Side-chain preferences of a minibinder against an OmpH family protein

The surface covered by the binder was a long helical stretch of an OmpH family outer membrane protein from Candidatus Trichorickettsia mobilis, where hydrophobic side chains lay among polar and charged ones. The 67-residue minibinder met it mainly through its first helix and the following loop. All structures and binding effects described here were computed, and none was measured.

Target sequence: MNNKKKITITCWQLFTLLSIFFINQPNLSIGVEHKFNTKIAVVDVQSILEHSVAMQNIRKSIDAISSKMQQDVSQKEIELKRIEEELIKKRSVLNEEAFEKAVSDFNQKVSTAQKDMQNKKARLEQAHAEAIRKVHDATITVISDLAKKYNFNLVLPSSQILFVTNELNITHEVVELLNNKIKTIKVNF

Starting binder sequence: MTEPERELRFAASDLQFAAQRVRMLVLRISARPKPGDAEELEELLDELQEAAEDVQEALRAVREAEQ

Predicted structure:
Amino acid sequence: MNNKKKITITCWQLFTLLSIFFINQPNLSIGVEHKFNTKIAVVDVQSILEHSVAMQNIRKSIDAISSKMQQDVSQKEIELKRIEEELIKKRSVLNEEAFEKAVSDFNQKVSTAQKDMQNKKARLEQAHAEAIRKVHDATITVISDLAKKYNFNLVLPSSQILFVTNELNITHEVVELLNNKIKTIKVNF
Amino acid sequence: MTEPERELRFAASDLQFAAQRVRMLVLRISARPKPGDAEELEELLDELQEAAEDVQEALRAVREAEQ
């Protein structure tokens, strides 16, 4: 039951991984006054994901692989249906022991097909998540580079902000640099 | 194809396989009952129920995405 949220979890994982940027906060000690010149930037994470060419290409790859898997499963369903129909016809001709063996062998064949399908689905989900992680890592690198270039101390997601002036919003430049840095990610399926 | 639609197609195929296994086991039991049949059938019926629930969940997700 809980494992059925994987694609939604993946979108949330990218969002949470962008916020990891703030994990390494220094522990301030008593004894020295510490003054900060604060410069803040804001990014629209959803817009970055929507305009990422790499993300668009990942989606195309996942769709292509999933479509091929669906075709293969449909062909297996047809094959197994035909075998089932032949076995049902043989029920009246086979003795009980022979029919039992034939049904047992057939049910094992169906079980194997079902397990193979489930394994391929899990493998595709893992490959999808790995591909998304690479886009996330590239995005964090781009944001870090921009923070160094413009001396930002803090970069916040726009989803948690009621208002920001356009000059603080670096979303467009993040998207531009991200798309220059990475255009495709191989989905290793 | 959307993610909810992909999940629905997968869940439907999973249900088809589970139902096929139950149908054939019932045929075998009616032809030749054996010790352990009840446990085997209960296991397959549990798997069928889980597959049916997965289809219902996926169908709700598809309908929500269409709204």
């Amino acid at each position: 039951m809980n494992n059925k949220k994987k694609i939604t979890i993946t979108c949330w994982q990218l969002f949470t991984l962008l916020s990891i940027f703030f994990i390494n906060q220094p522990n301030l000690s008593i004894g020295v006054e510490h003054k900060f010149n604060t410069k803040i930037a804001v990014v629209d994470v959803q817009s970055i994901l929507e305009h990422s060419v790499a993300m668009q290409n990942i989606r195309k790859s996942i769709d292509a692989i999933s479509s091929k898997m669906q075709q293969d499963v449909s062909q297996k369903e047809i094959e197994l249906k035909r075998i089932e129909e032949e076995l049902i016809k043989k029920r009246s001709v086979l003795n009980e022991e022979a029919f039992e063996k034939a049904v047992s062998d057939f049910n094992q064949k169906v079980s194997t097909a079902q397990k193979d399908m489930q394994n391929k689905k899990a493998r595709l989900e893992q490959a999808h998540a790995e591909a998304i992680r690479k886009v996330h890592d590239a995005t964090i690198t781009v944001i870090s580079d921009l923070a160094k270039k413009y001396n930002f101390n803090l970069v916040l997601p726009s989803s948690q902000i009621l208002f920001v002036t356009n000059e603080l919003n670096i979303t467009h430049e993040v998207v531009e640099l991200l798309n220059n840095k990475i255009k495709t990610i191989k989905v290793n399926f | 194809m959307t993610e909810p639609e992909r999940e629905l197609r997968f869940a439907a195929s999973d249900l088809q396989f589970a139902a096929q296994r139950v149908r054939m086991l019932v045929l075998r039991i009616s032809a030749r009952p054996k010790p352990g049949d009840a446990e085997e059938l209960e296991e397959l019926l549990d798997e069928l129920q889980e597959a049916a629930e997965d289809v219902q969940e996926a169908l709700r997700a598809v309908r929500e995405a269409e709204q």

Each variant was made from, and compared with, the best design so far, termed the working design. Substitutions always refer to the binder.

The first variant, L27M, replaced a first-helix leucine that rested against target Ile88. It was predicted to be very harmful. No reliable bound arrangement emerged, so new contacts could not be assigned, but branched leucine may have fitted this spot better than flexible methionine.

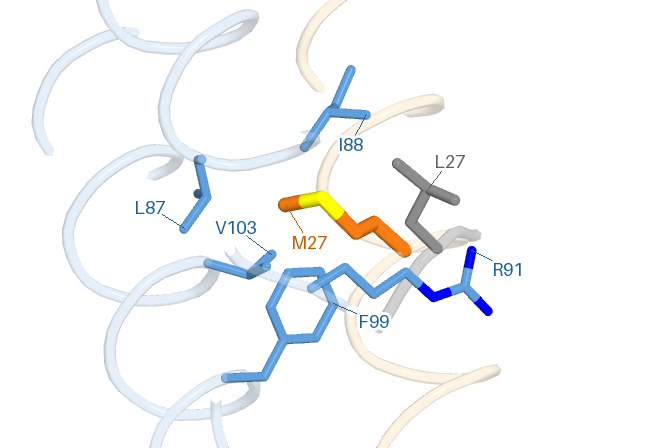
L27M overlaid on the earlier pose near target Ile88 and Phe99, with the old side chain gray, the new one orange and target residues blue. Throughout, dashed lines are the polar contacts of just the one model drawn; a bond that most other predictions lack is treated as absent in the text.

R21E reversed the charge of an arginine in the same helix that lay against target Val110 and Ser111, with a hydrogen bond to Gln114 and a backbone hydrogen bond to Asn107. The calculation strongly disfavored it and left the binder's placement uncertain. Glutamate was perhaps too short to span these partners.

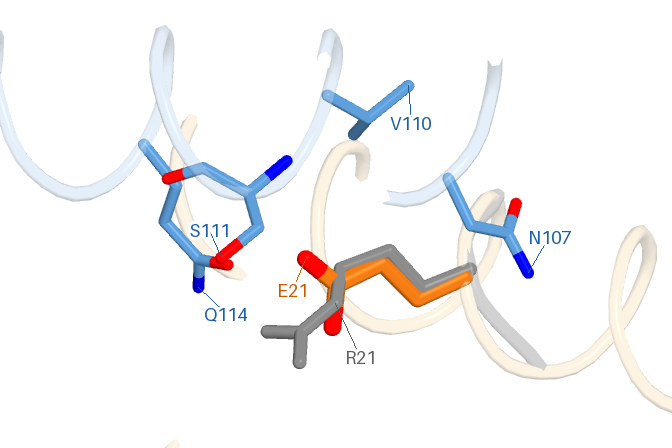
R21E overlaid on the earlier pose near target Asn107, Val110, Ser111 and Gln114.

Two turns earlier, S13E altered a serine that hydrogen-bonded to target Glu77 and touched Met117. This too was predicted to be very harmful. Although no dependable complex resulted, repulsion between the new carboxylate and Glu77 offered a plausible explanation.

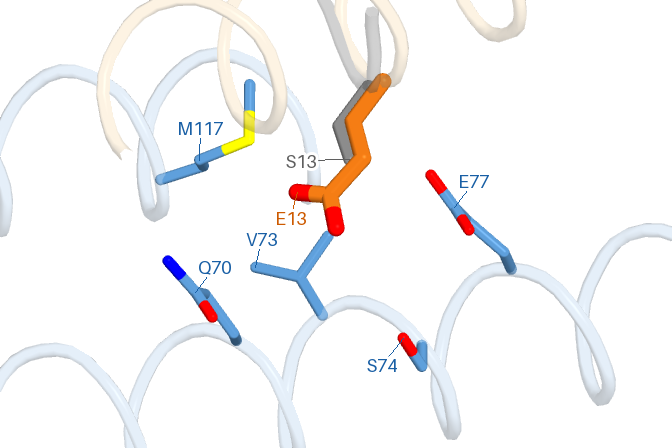
S13E overlaid on the earlier pose near target Glu77 and Met117.

F17L shrank the central phenylalanine, which nestled among target Val73, Glu77, Leu80, Val110, Ala113, Gln114 and Met117. The variant was heavily disfavored and could not be positioned with confidence. Leucine, though hydrophobic, probably could not fill the space occupied by the ring.

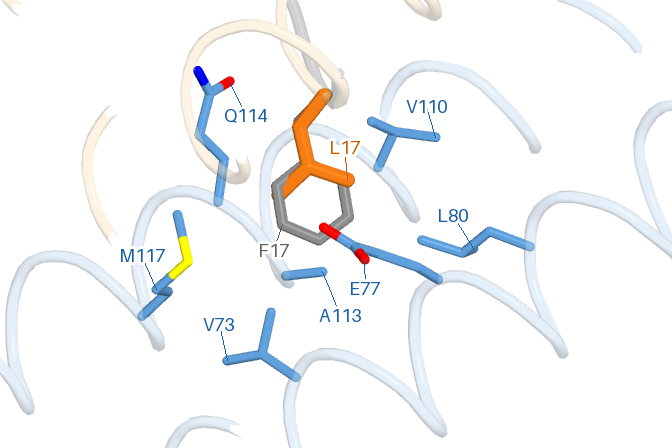
F17L among target residues including Val73, Leu80, Val110 and Met117.

In M24R, arginine replaced a first-helix methionine that contacted target Glu84, Leu87, Val103 and Phe106. The predicted harm was large, and the binding geometry was unresolved. The cost of placing a charge in this mostly nonpolar patch likely outweighed any attraction to Glu84.

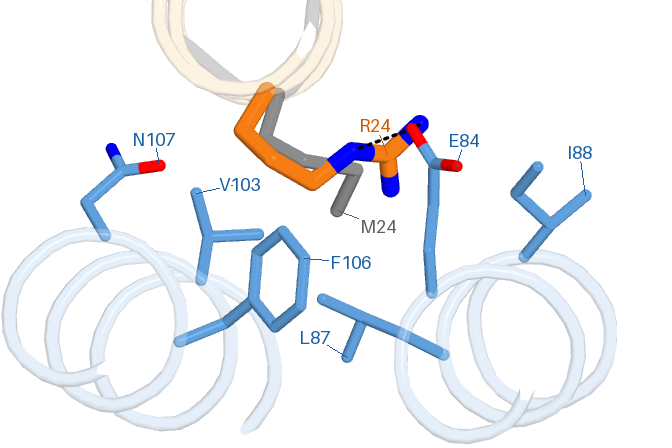
M24R beside target Glu84, Leu87, Val103 and Phe106.

F17K put lysine in place of the ring surrounded by target Val73, Leu80, Val110 and Met117. It was strongly disfavored by the calculation, with no trustworthy complex. Together with the leucine result, this suggested a need for broad nonpolar bulk.

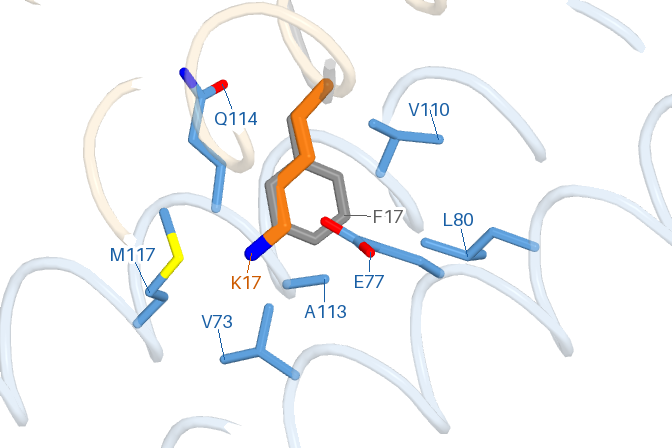
F17K overlaid on the earlier pose near target Val73, Glu77, Leu80 and Met117.

In the binder's loop, K34R exchanged a lysine that lay against target Glu100 and formed a salt bridge with it. Despite preserving the charge, the substitution was predicted to be very harmful. The binder was not reliably placed, and the original contacts did not explain why.

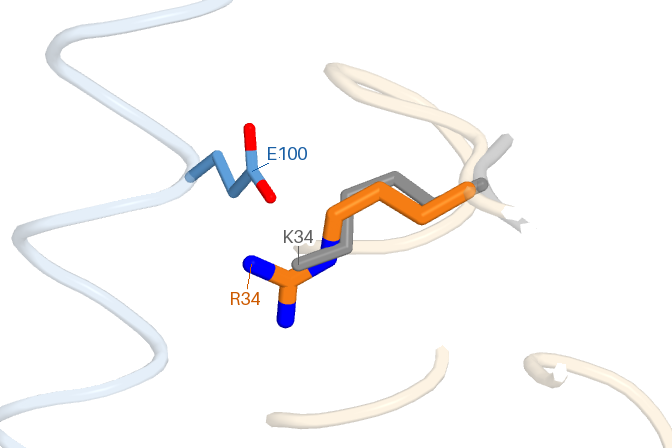
K34R overlaid on the earlier pose near target Glu100.

F10E removed a ring early in the first helix that leaned on target Met117, Gln118 and Lys121. The calculation disfavored it by a wide margin and gave no credible arrangement. Glutamate could in principle pair with Lys121, but presumably could not replace the ring's nonpolar surface.

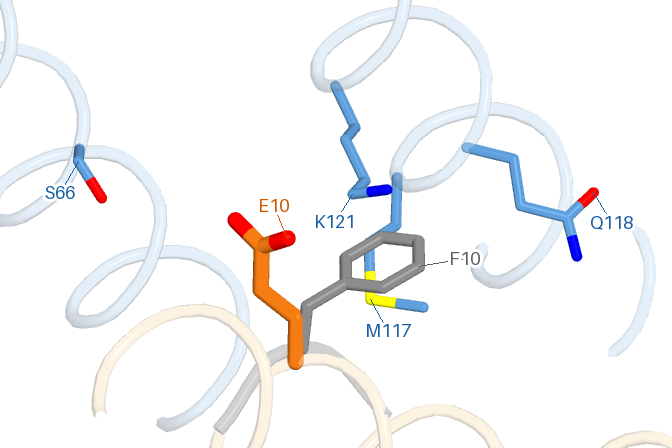
F10E overlaid on the earlier pose near target Met117, Gln118 and Lys121.

E3D shortened a glutamate near the binder's amino terminus that had no persistent target contact. Even this was predicted to be very harmful, leaving the complex ill defined. The contacts offered no explanation, which suggested that the starting prediction was fragile and that the preceding chemical interpretations deserved caution.

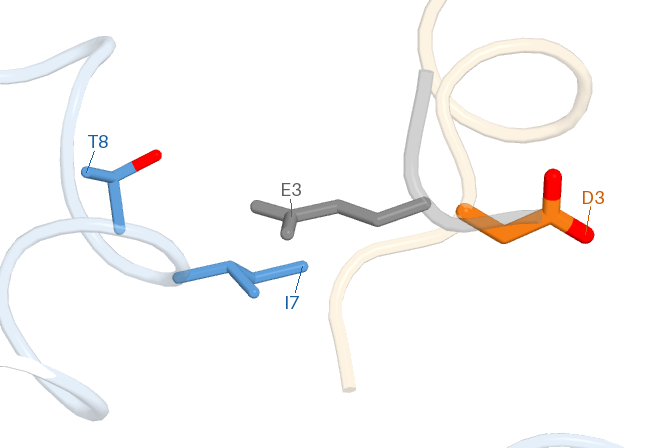
E3D overlaid on the earlier pose near target Ile7 and Thr8.

Late in the first helix, R28N replaced an arginine lying against target Glu100 and Val103. This substitution was predicted to be helpful, and the variant became the working design. Asparagine kept both partners. Elsewhere, binder Arg6 and Leu27 gained contacts with target Ser66 and Arg91, respectively, while binder Gln20 stopped packing against target Glu84. The compact, neutral amide may have let the helix settle more comfortably.

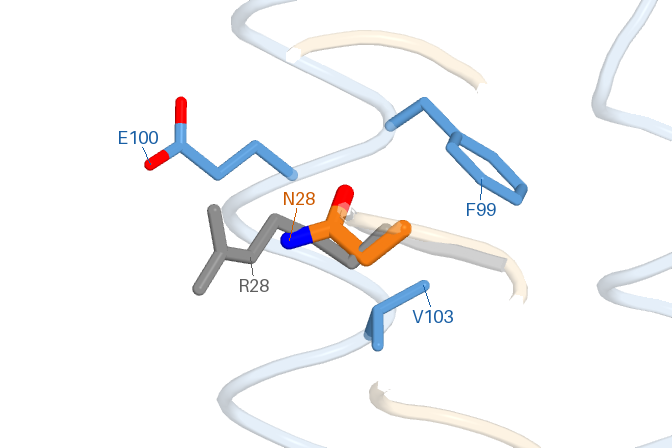
R28N beside target Phe99, Glu100 and Val103.

With Asn28 carried forward, R21M changed the arginine that still touched target Val110 and Ser111 and hydrogen-bonded to Gln114. The calculation strongly disfavored the variant, and no dependable contacts could be read from it. Methionine offered a long nonpolar chain, so loss of the polar tip was a possible cause.

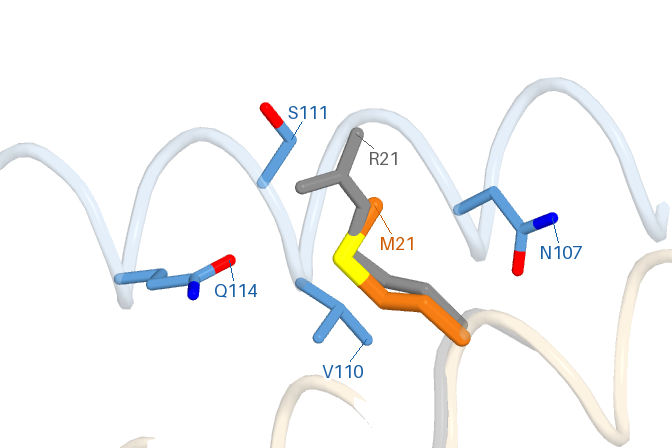
R21M overlaid on the earlier pose near target Val110, Ser111 and Gln114.

Next to it, Q20K replaced a glutamine that hydrogen-bonded to target Glu84 and rested on Phe106. Severe harm was predicted, with the binder's position again uncertain. Lysine might have paired with Glu84, but a neutral amide perhaps better suited a site also bordered by target Lys81 and an aromatic ring.

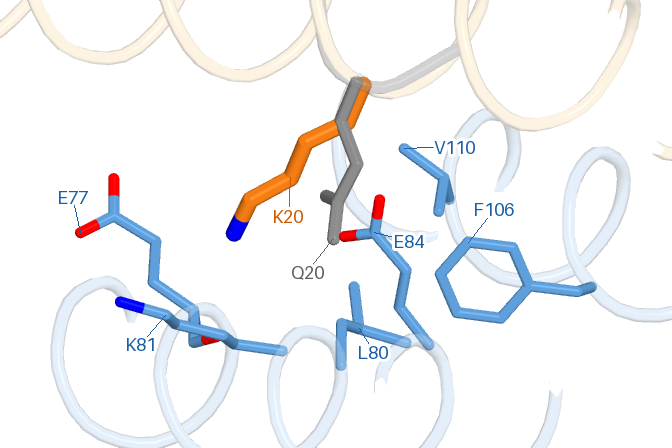
Q20K overlaid on the earlier pose near target Lys81, Glu84 and Phe106.

At the end of the first helix, A31K lengthened an alanine that touched target Phe99. It was heavily disfavored and yielded no well-defined complex. Repulsion from nearby target Arg91 was conceivable in this design, but the contacts established no cause.

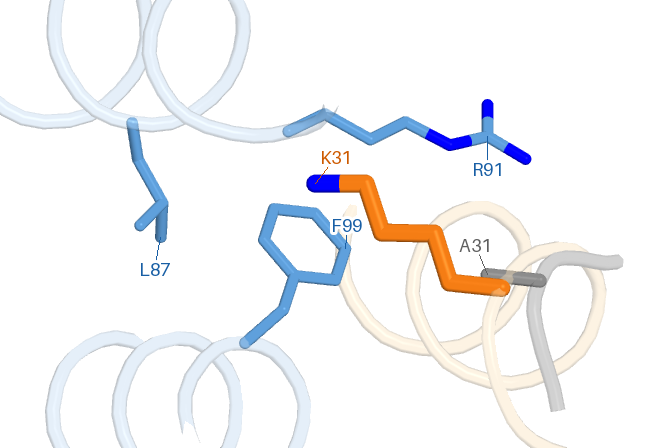
A31K overlaid on the earlier pose near target Leu87, Arg91 and Phe99.

A18S added a hydroxyl to a mid-helix alanine that only grazed target Gln114. The calculation strongly favored it, and Ser18 joined Asn28 in the working design. The serine formed a hydrogen bond to Gln114. Binder Asp14 also gained a backbone hydrogen bond with that glutamine, while binder Arg21 and Met24 gained packing against target Asn107 and Ile88, respectively. In exchange, binder Phe17 lost contact with target Ala113, binder Ser30 its hydrogen bond to target Arg91, and binder Ala31 its contact with target Phe99. The hydroxyl probably reinforced the polar network around Gln114 while adding little bulk.

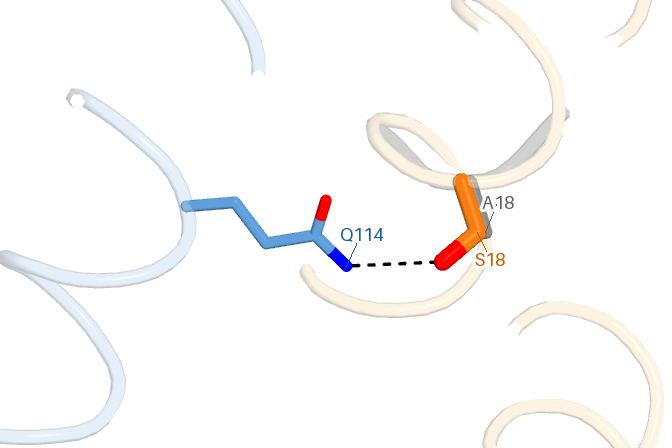
A18S beside target Gln114.

A31R then replaced the helix-end alanine, which by now merely brushed target Arg91. It was predicted to be harmless but brought no clear gain, and was not kept. The arginine hydrogen-bonded to the backbone of target Arg91 and Leu94 and touched Glu96, while binder Asn28 lost a hydrogen bond to the backbone of target Glu100. These changes may have cancelled out. A long cation was thus tolerated here, and the contrast with A31K could have reflected either the side chain or the changed working design.

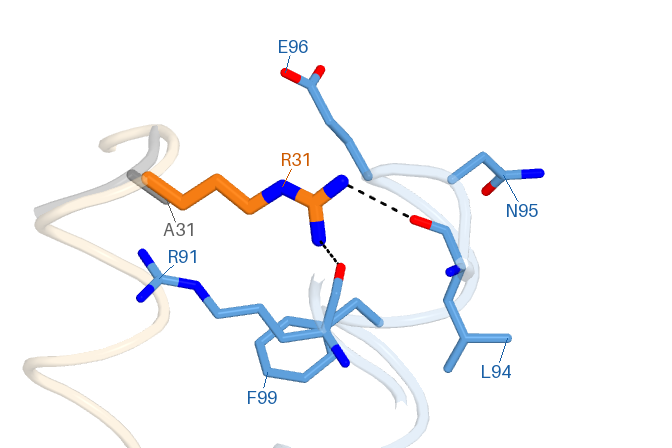
A31R beside target Arg91, Leu94, Glu96 and Phe99.

Near the other end of the helix, E7N neutralized a glutamate that formed a salt bridge with target Lys121 but lay close to the like-charged Glu125. The calculation neither favored nor disfavored it, and Glu7 stayed. Asparagine made only glancing contact with Lys121, so an attraction and a repulsion were probably removed together.

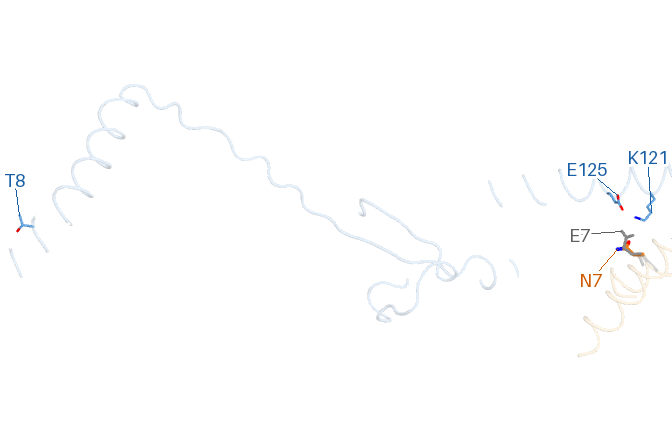
E7N beside target Lys121 and Glu125.

R21M was also made with Ser18 present, where the arginine lay against target Asn107, Val110 and Ser111, with a backbone hydrogen bond to Asn107 and a hydrogen bond to Gln114. It was predicted to be harmful, though less so than before, and was not adopted. Methionine preserved all these contacts except the bond to Gln114, whose loss was the likeliest cause. Elsewhere, binder Gln20 regained packing against target Glu84 and binder Ser30 its bond to target Arg91, while binder Asn28 lost its bond to the target Glu100 backbone.

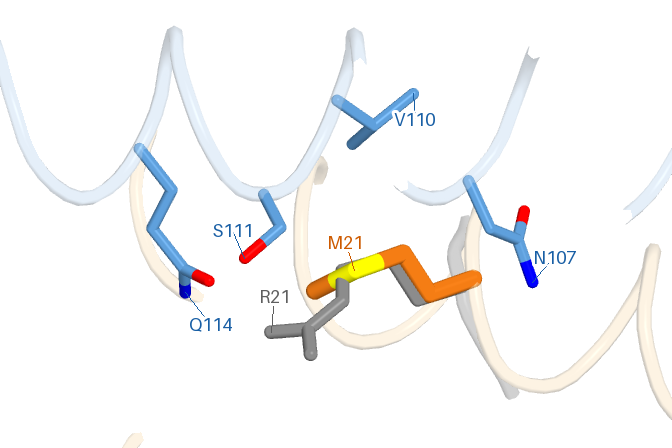
R21M beside target Asn107, Val110, Ser111 and Gln114.

The best design overall was therefore R28N+A18S, which the calculation strongly favored over the start and modelled with a confident interface.

Final binder sequence: MTEPERELRFAASDLQFSAQRVRMLVLNISARPKPGDAEELEELLDELQEAAEDVQEALRAVREAEQ

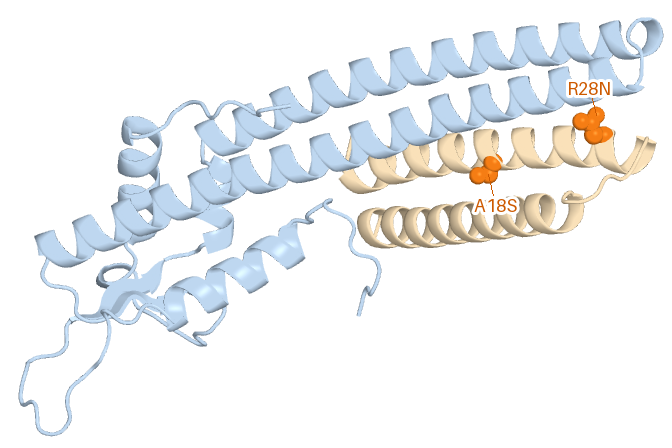
The whole final complex, with the target pale blue, the binder pale orange and the side chains of binder Ser18 and Asn28 as orange spheres.

Taken together, the predictions favored a binder helix with a nonpolar spine: aromatic Phe10 and Phe17 around target Met117, Met24 against target Leu87, Ile88, Val103 and Phe106, and Leu27 beside target Phe99. Along this spine they favored closely fitted polar groups, above all a small hydroxyl at binder position 18, which joined Asp14 and Arg21 in bonding to target Gln114. Neutral hydrogen-bonding side chains suited three target glutamates, with binder Ser13 facing Glu77, Gln20 facing Glu84 and Asn28 facing Glu100. Modelled salt bridges from binder Arg6, Arg23, Arg32 and Lys34 lined the edges, and positions 7 and 31 each tolerated a substitution once Ser18 and Asn28 were present.

The predictions argued against charging the spine, shrinking Phe17, placing an acid opposite target Glu77 or removing the polar tip of Arg21. They also disfavored lysine at positions 20 and 31 and conservative exchanges at 3, 27 and 34, although every large penalty arose before Ser18 was introduced and may partly have reflected an easily disturbed model.